# Shaping a nanobody against a Burkholderiales lysozyme

This site on a lysozyme from Burkholderiales posed a mixed chemical problem. Its helices and loops set small hydrophobic patches among charged groups and exposed backbone, so a binder had to cover nonpolar surface without leaving buried polar atoms unpaired.

Target sequence: MKKSLTFKQKAGGAVLAASATLVGTVATWEGTEYVPYRDIVGVLTVCQGYTGPGIVPGKVYTKAECDQLLVQELTHHGQGVLKCTKVPLNQNQYDALVSFTYNVGVGAYCGSTLVRKLNQGDYTGACNELRRWVYAGGKRVQGLANRREAERSLCLKPMPLPEPAEVA

Starting nanobody: DVQLVESGGGLVQPGGSLRLSCVASGFDVEFYRMGWVRQAPGKGLEWVSEITHFGYTHYADSVKGRFAISRDNAKNTLYLQMNRLKPEDTAVYYCARGEGPRGGYDYAGQGTQVTVSS

Predicted complex (target, then binder):
């Protein structure tokens, strides 16, 4: 029936949510593990790195279940993005920054030069900062560079600003 | 500057309790995965516990049911409540900030000594 992983917009204001396209691309970049496993320190993990409550050891999760968990996690990361972003974002900017933040963490996003430029109204400069986030363990990683360029391209892609609050 | 300052360690008898504190500055603990790691004498670092940005908590099997991690975002402080302490819990305890959603930690404090001995 309903397979959409992009849920809803609230009446009374624009609520940005991860698009179905973003869910799919993040799942591709992160990979999916349908059977729960314990990571190197023993944390029960499933799908695209979900470590929250309710994981059933030994269960084989479905794509739909993993997508639901990913939407939940992307929503949580999006809330973090919006907490430290003081300027309006369109859907493309939101999706790009949430994908980035899912990878590097809300703290790294909020403390970044990207966010500083964004909050000064320099949207293009902020999107271009993504190019710098291509290192893991002190080494440049081509997979990160590819992901950052895809995220940057989306961040720069034009679209109208979100609609204002309905009661205005 | 990122700083993490641990306190609350000390000498305690087996079966006792301690509460460790970690005051952070230069960043908001609210937005980071935060954890505790420890180093017993002559041993490597051992992960103990973490709390994610979203409030999910995880524990090493050796401390499950005895230790409880928490944070107070208003005080920018991370806590570790340690109950039913054992001699094998003797270690320097470090507060640490997560680098991303999973994986390693990019900053740690100077540590606080916990000694469990009669």
């Amino acid at each position: 029936m309903k397979k959409s992983l992009t849920f809803k917009q609230k009446a009374g204001g624009a609520v940005l949510a991860a698009s179905a396209t973003l869910v799919g691309t993040v799942a591709t970049w992160e990979g999916t593990e349908y059977v729960p496993y314990r990571d190197i320190v023993g944390v029960l993990t499933v799908c695209q790195g979900y470590t929250g409550p309710g994981i059933v050891p030994g269960k084989v999760y479905t794509k739909a279940e993993c997508d639901q968990l990913l939407v939940q996690e992307l929503t949580h990361h999006g809330q973090g993005v919006l907490k430290c972003t003081k300027v309006p974002l369109n859907q493309n900017q939101y999706d790009a920054l949430v994908s980035f933040t899912y990878n590097v963490g809300v703290g790294a996003y909020c403390g970044s030069t990207l966010v500083r430029k964004l909050n000064q109204g320099d949207y293009t400069g902020a999107c271009n900062e993504l190019r710098r986030w291509v290192y893991a363990g002190g080494k440049r990683v081509q997979g990160l560079a590819n992901r950052r360029e895809a995220e940057r391209s989306l961040c720069l892609k034009p679209m109208p600003l979100p609609e204002p609050a309905e009661v205005a | 500057d990122v700083q993490l300052v641990e306190s609350g360690g000390g000498l305690v008898q087996p079966g006792g309790s301690l509460r460790l504190s970690c005051v952070a500055s230069g960043f908001d603990v609210e937005f980071y995965r935060m954890g505790w790691v420890r180093q017993a004498p002559g041993k490597g670092l051992e992960w103990v516990s973490e709390i994610t940005h979203f409030g999910y908590t995880h524990y090493a099997d050796s401390v499950k049911g005895r230790f409880a991690i928490s944070r107070d975002n208003a005080k920018n402080t991370l806590y570790l409540q340690m109950n039913r302490l054992k001699p094998e819990d003797t270690a320097v305890y470090y507060c640490a900030r997560g680098e991303g959603p999973r994986g390693g930690y990019d900053y740690a404090g100077q540590g606080t000594q916990v000694t469990v001995s009669s």

All structures and binding outcomes here were computed, and none was checked by experiment. Residues are numbered sequentially along each chain, without an antibody numbering scheme. Each variant was compared with the parent sequence, meaning the best design up to that point.

## Variant 1: Y56P

The binder's Y56, in CDR2, lay against target Y50, T51, G52, P53 and E73 and hydrogen-bonded to Q72 and E73. With proline there, predicted binding was far worse than for the parent sequence. No reliable complex emerged. Proline lacks both the aromatic ring and the hydroxyl, and it restricts the backbone, any of which could have mattered.

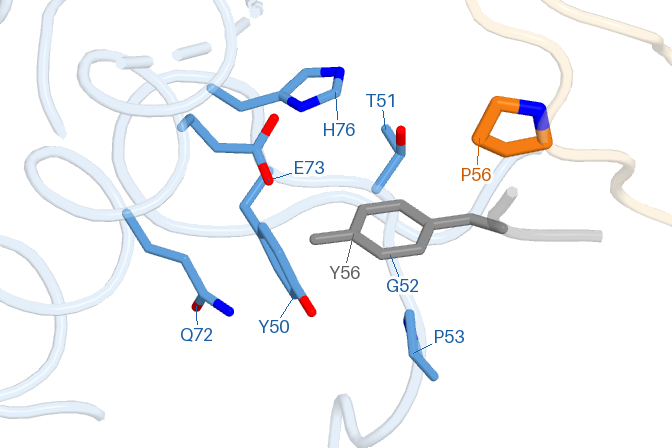
Y56P near target Y50, P53, Q72 and E73, with the old side chain gray, the new one orange and target residues blue. These views use one predicted model apiece and draw its polar contacts as dashes; the text follows the consensus of the predictions, so the two can differ.

## Variant 2: F54P and Y56K

In CDR2, F54 rested on target H76 and H77, while Y56 covered the target loop from Y50 to P53. The computed effect of replacing both was strongly unfavorable, and the binder's placement became uncertain. A flexible lysine probably substituted poorly for a flat ring, although the two mutations were not separated.

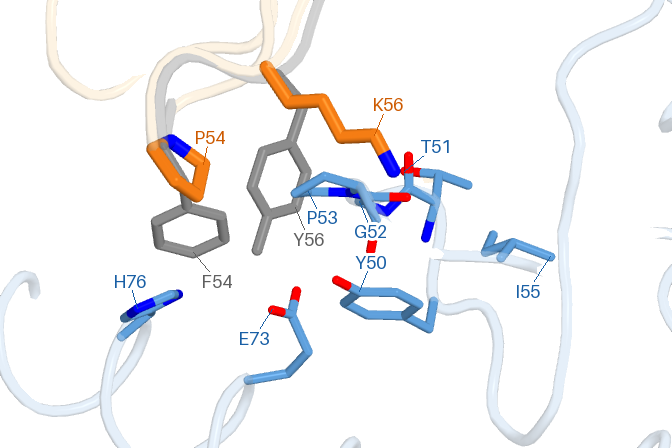
Y56K and F54P laid onto the parent's pose, near target Y50, P53, E73 and H76.

## Variant 3: F54H and G100R

F54 contacted target H76 and H77, and the binder's G100, beyond the first two CDRs, grazed target V104. Predicted affinity was compromised, with no dependable structure to inspect. Either a more polar ring at 54 or a bulky arginine in place of glycine could have been responsible.

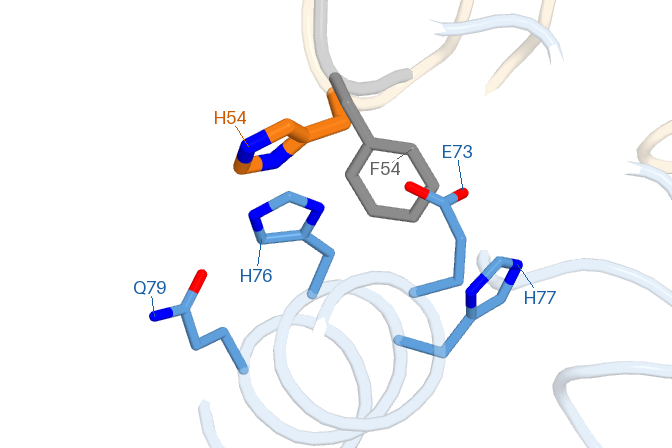
F54H beside target E73, H76, H77 and Q79.

## Variant 4: Y56Q and H58E

Y56 hydrogen-bonded to target Q72 and E73. Its CDR2 neighbor H58 touched target V43 and bonded to the backbone of T51. After both mutations, the binder showed a large loss in modelled affinity and had no well-defined position. Both replacements were polar but lacked rings, suggesting that hydrogen-bonding ability alone was insufficient for this pair.

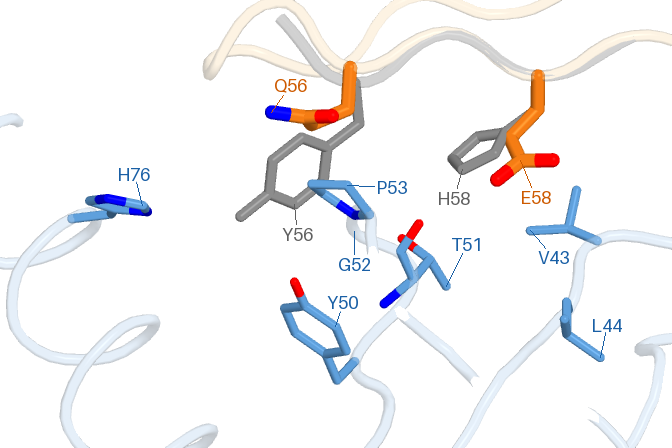
Y56Q and H58E laid onto the parent's pose, near target V43, Y50, T51 and P53.

## Variant 5: Y32W

Y32, in CDR1, sat against target G107 and hydrogen-bonded to its backbone. Tryptophan rendered the binder more potent in the prediction, and this variant became the parent sequence.

W32 gave up the hydrogen bond but covered both G107 and A108 of the target. Glycine and alanine leave a surface that a broad ring can approach closely, so the extra packing plausibly outweighed the lost bond.

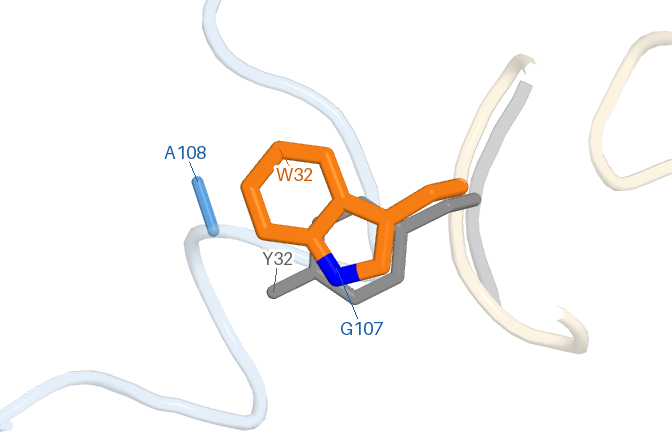
Y32W beside target G107 and A108.

## Variant 6: W32Y and F54H

W32 covered target G107 and A108, and F54 met target H76 and H77. Predicted affinity following the two mutations turned out far lower, and no trustworthy pose was found. Undoing the previous gain probably contributed. Histidine at 54 had now appeared in two losing variants, though never alone.

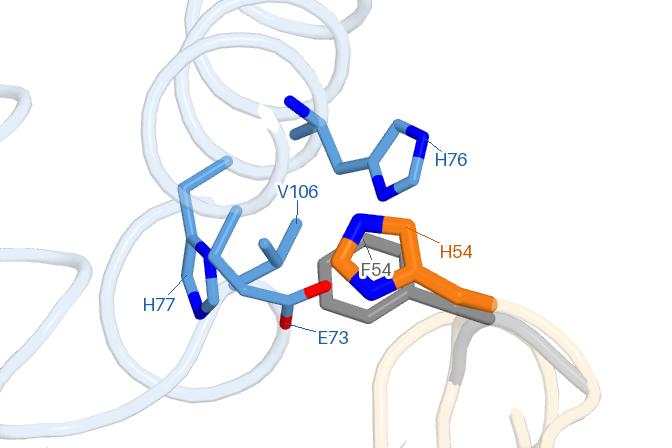
F54H near target E73, H76, H77 and V106.

## Variant 7: E50R and Y56I

The binder's E50, in CDR2, only brushed target V43. In this parent, Y56 lay along target T51, G52 and P53 and bonded to E73. The variant was computed to bind far worse, and its contacts could not be assigned. Isoleucine could not supply tyrosine's side-chain hydrogen bond, and the charge reversal at 50 may have added a cost.

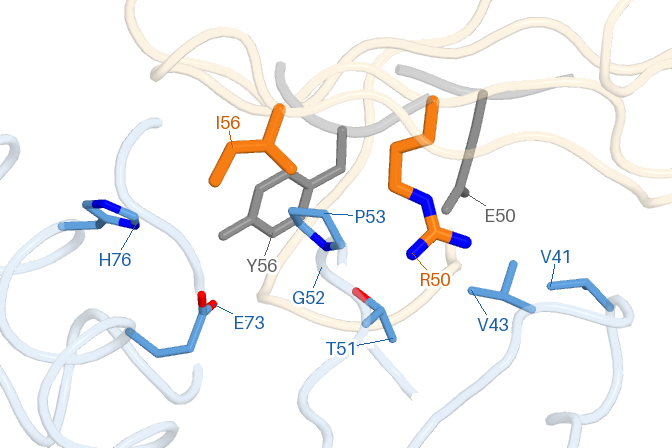
Y56I and E50R near target V41, V43, T51, P53 and E73.

## Variant 8: H58F

H58 nestled against target V43 and T51 and hydrogen-bonded to the T51 backbone. When phenylalanine was evaluated there, the prediction was strongly unfavorable, with no convincing bound arrangement. Phenylalanine keeps a ring but lacks histidine's nitrogens, which suggested that the backbone bond, or the smaller ring's fit, was important.

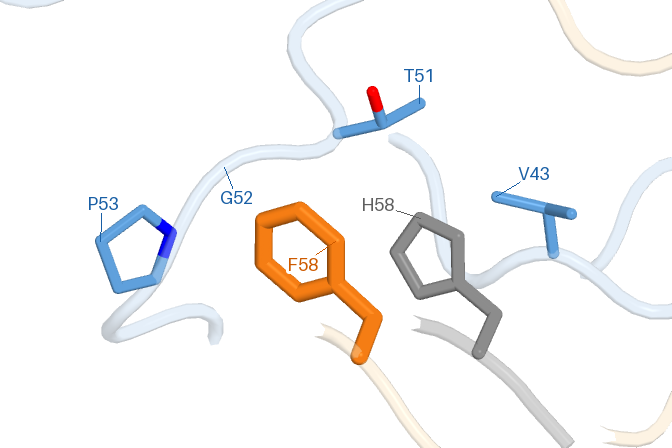
H58F beside target V43, T51, G52 and P53.

## Variant 9: F31V and R102P

F31, in CDR1, touched target K83, C84, V106 and C110 and shared a backbone hydrogen bond with G107. Farther along the binder, R102 met target G49. Expected affinity was severely compromised, and the pose was unresolved. Valine may have been too short for its patch, or proline may have distorted the chain around 102.

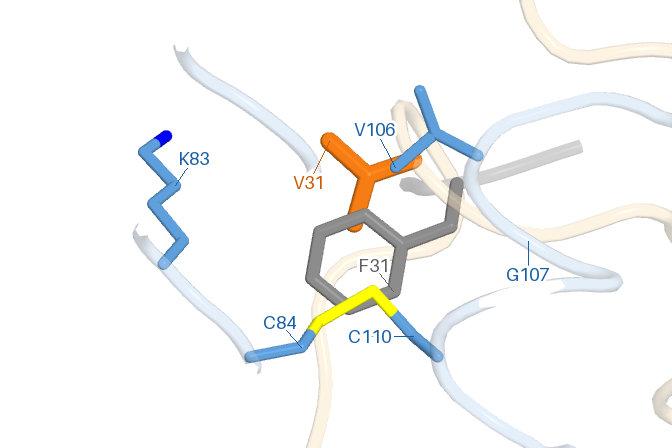
F31V among target K83, C84, V106, G107 and C110.

## Variant 10: G103K

The binder's G103 lay at the edge of the interface, just within reach of target D39. With lysine, the model showed a loss in affinity relative to the parent sequence. K103 made only glancing contact with target N103, and such marginal contacts did not explain the decline.

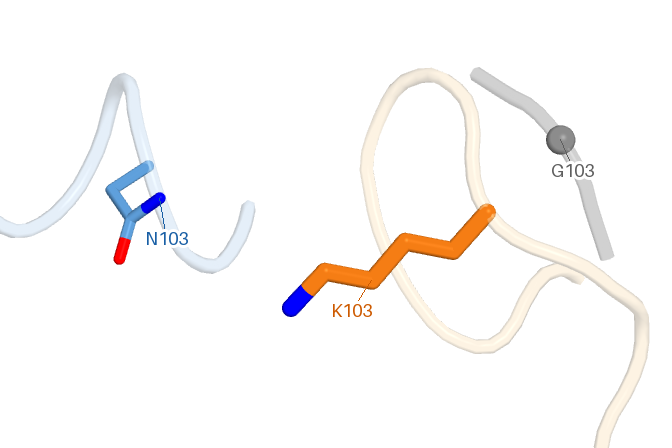
Binder mutation G103K near target N103.

## Variant 11: Y56K and P101M

Y56 joined target T51, G52 and P53 to its hydrogen bond with E73, while the binder's P101 leaned on target N103. The pair made the binder far less potent by prediction, leaving no credible complex. This fitted the other losses on replacing Y56, but the share due to P101M remained unknown.

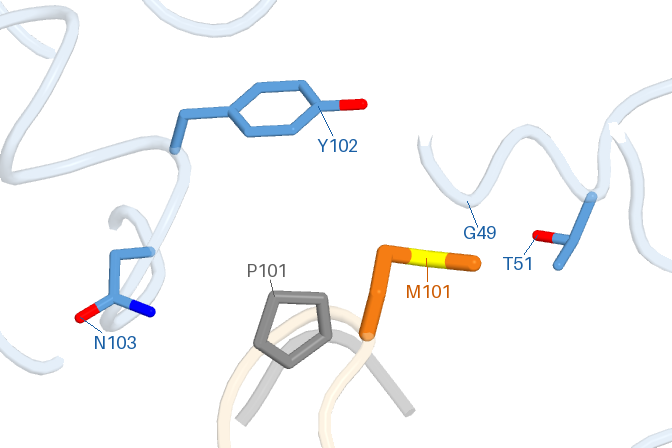
P101M laid onto the parent's pose, near target G49, T51, Y102 and N103.

## Variant 12: F31L and F54P

F31 spanned target K83, C84, V106 and C110, and F54 rested on target H76 and H77. Predicted affinity turned out higher, and both mutations joined W32 in the parent sequence.

L31 kept target V106, C110 and the backbone bond to G107, while P54 touched only H76. The binder's K64 also came near target R38, a potentially repulsive pairing. These contacts did not readily explain the gain. Leucine may have fitted more comfortably, or proline may have steadied CDR2, but neither could be credited alone. Proline's acceptability here pointed toward Y56K as the likelier problem in variant 2.

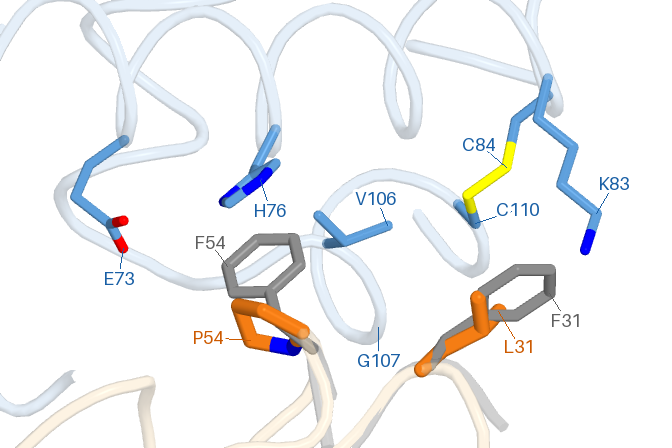
F31L and F54P near target H76, K83, V106, G107 and C110.

## Variant 13: L31T and H53L

L31 contacted target V106 and C110, and H53 in CDR2 also touched V106. Modelled binding was worse than for the parent sequence. T31 retained target V106 and the G107 backbone bond but lost C110, while L53 reached target H77 as well as V106. The binder's K64 no longer approached target R38. Poorer hydrophobic coverage at 31 may have outweighed these apparent benefits, though losing the ring at 53 could also have hurt.

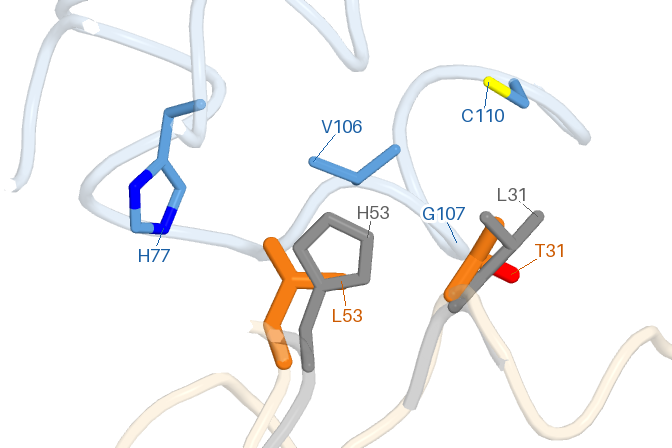
L31T and H53L beside target H77, V106, G107 and C110.

## Variant 14: L31D

L31 occupied the nonpolar patch formed by target V106 and C110. The computed verdict on aspartate was strongly unfavorable, and the binder could not be placed with confidence. Burying a carboxylate there would probably have stripped away its water without adequate compensation.

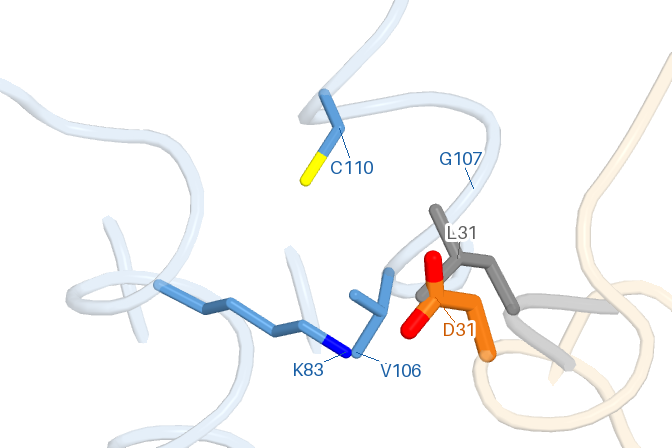
L31D near target K83, V106, G107 and C110.

## Variant 15: L31F and H58Y

L31 met target V106 and C110, while H58 touched target V43 and bonded to the T51 backbone. Predicted affinity was badly compromised, without a reliable pose. Earlier parents had accommodated F31, whereas H58F alone had been very costly. Suspicion therefore fell mainly on the larger ring at 58, although this pair could not prove it.

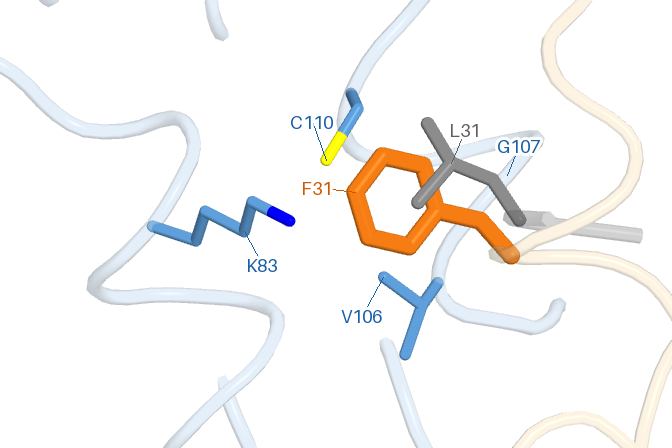
L31F beside target K83, V106, G107 and C110.

## Variant 16: H53Y

H53, in CDR2, rested against target V106. With tyrosine, the binder showed a gain in predicted affinity, and the mutation was carried into the parent sequence.

Y53 kept V106, added packing against target H76 and hydrogen-bonded to that residue's backbone. The longer side chain apparently bridged two parts of the site, gaining a polar anchor without surrendering the existing contact.

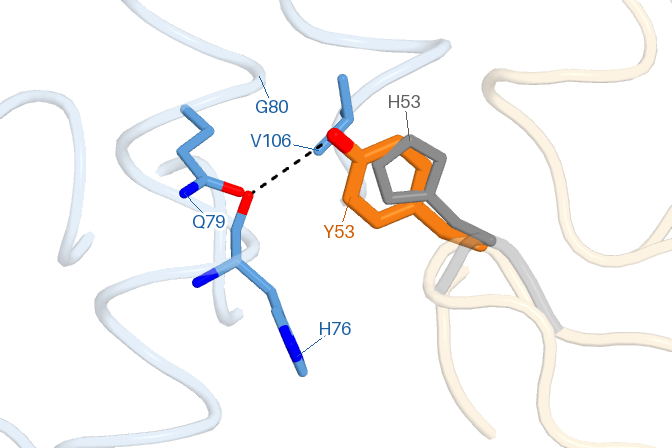
H53Y among target H76, Q79, G80 and V106.

## Variant 17: E30W and P101Y

The binder's E30, in CDR1, formed a salt bridge with target K83, and P101 lay along target N103, V104 and G105. The mutations rendered the binder less potent in the model, so neither was kept.

W30 packed against K83 without the charge pairing. Y101 touched target G49, H77 and Y102 and formed hydrogen bonds to the backbones of G49 and N103. Elsewhere, the binder's L31 lost target V106, and its R102 lost a bond to the backbone of target Y102. The new contacts seemingly failed to repay those they displaced.

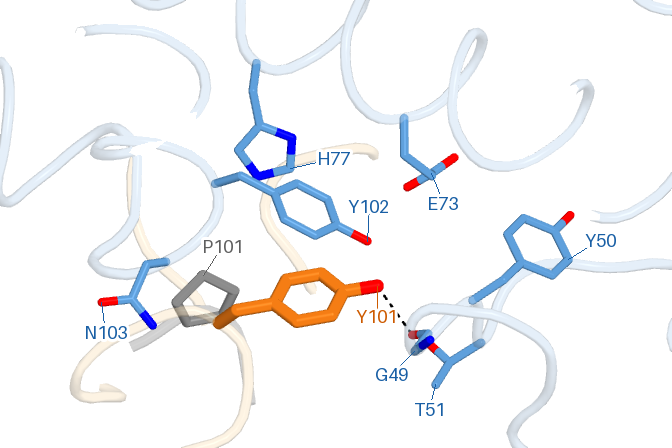
P101Y near target G49, H77, Y102 and N103.

## The resulting design

The best design was variant 16, carrying F31L, Y32W, H53Y and F54P. It was predicted to bind far better than the starting nanobody, with a confidently modelled interface.

Final sequence: DVQLVESGGGLVQPGGSLRLSCVASGFDVELWRMGWVRQAPGKGLEWVSEITYPGYTHYADSVKGRFAISRDNAKNTLYLQMNRLKPEDTAVYYCARGEGPRGGYDYAGQGTQVTVSS

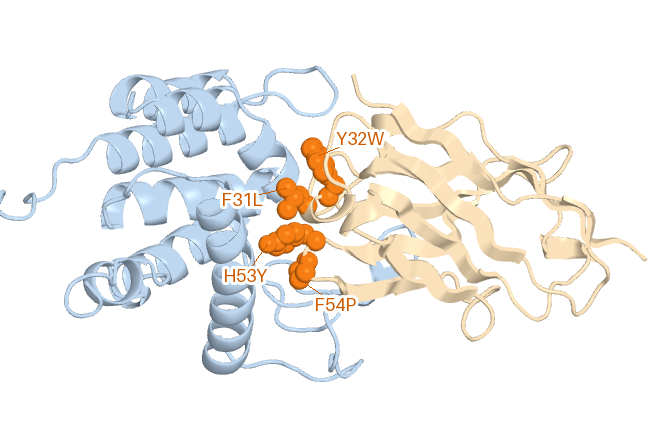
The whole final complex, with the target pale blue, the binder pale orange and side chains that differ from the start as orange spheres.

## What this target wants from a binder

In CDR2, the predictions favored rings that combined packing with hydrogen bonding: Y56 at target Y50 to P53, Q72 and E73; H58 at target V43 and T51; and Y53 between target H76 and V106. Proline suited position 54, at least alongside L31.

In CDR1, they favored hydrophobic leucine at 31 against target V106 and C110, and broad tryptophan at 32 over target G107 and A108. The best design also retained E30's salt bridge to target K83, framework W47 against target V41 and V43, and P101 and R102 along target Y102 to G105, although none of these was tested alone.

The predictions argued against replacing Y56 or H58, even with another aromatic at 58, against short or polar side chains at 31, especially aspartate, and against lysine at 103. Mutations at binder positions 100 to 102 appeared only in losing pairs, which made them grounds for caution rather than a firm rule.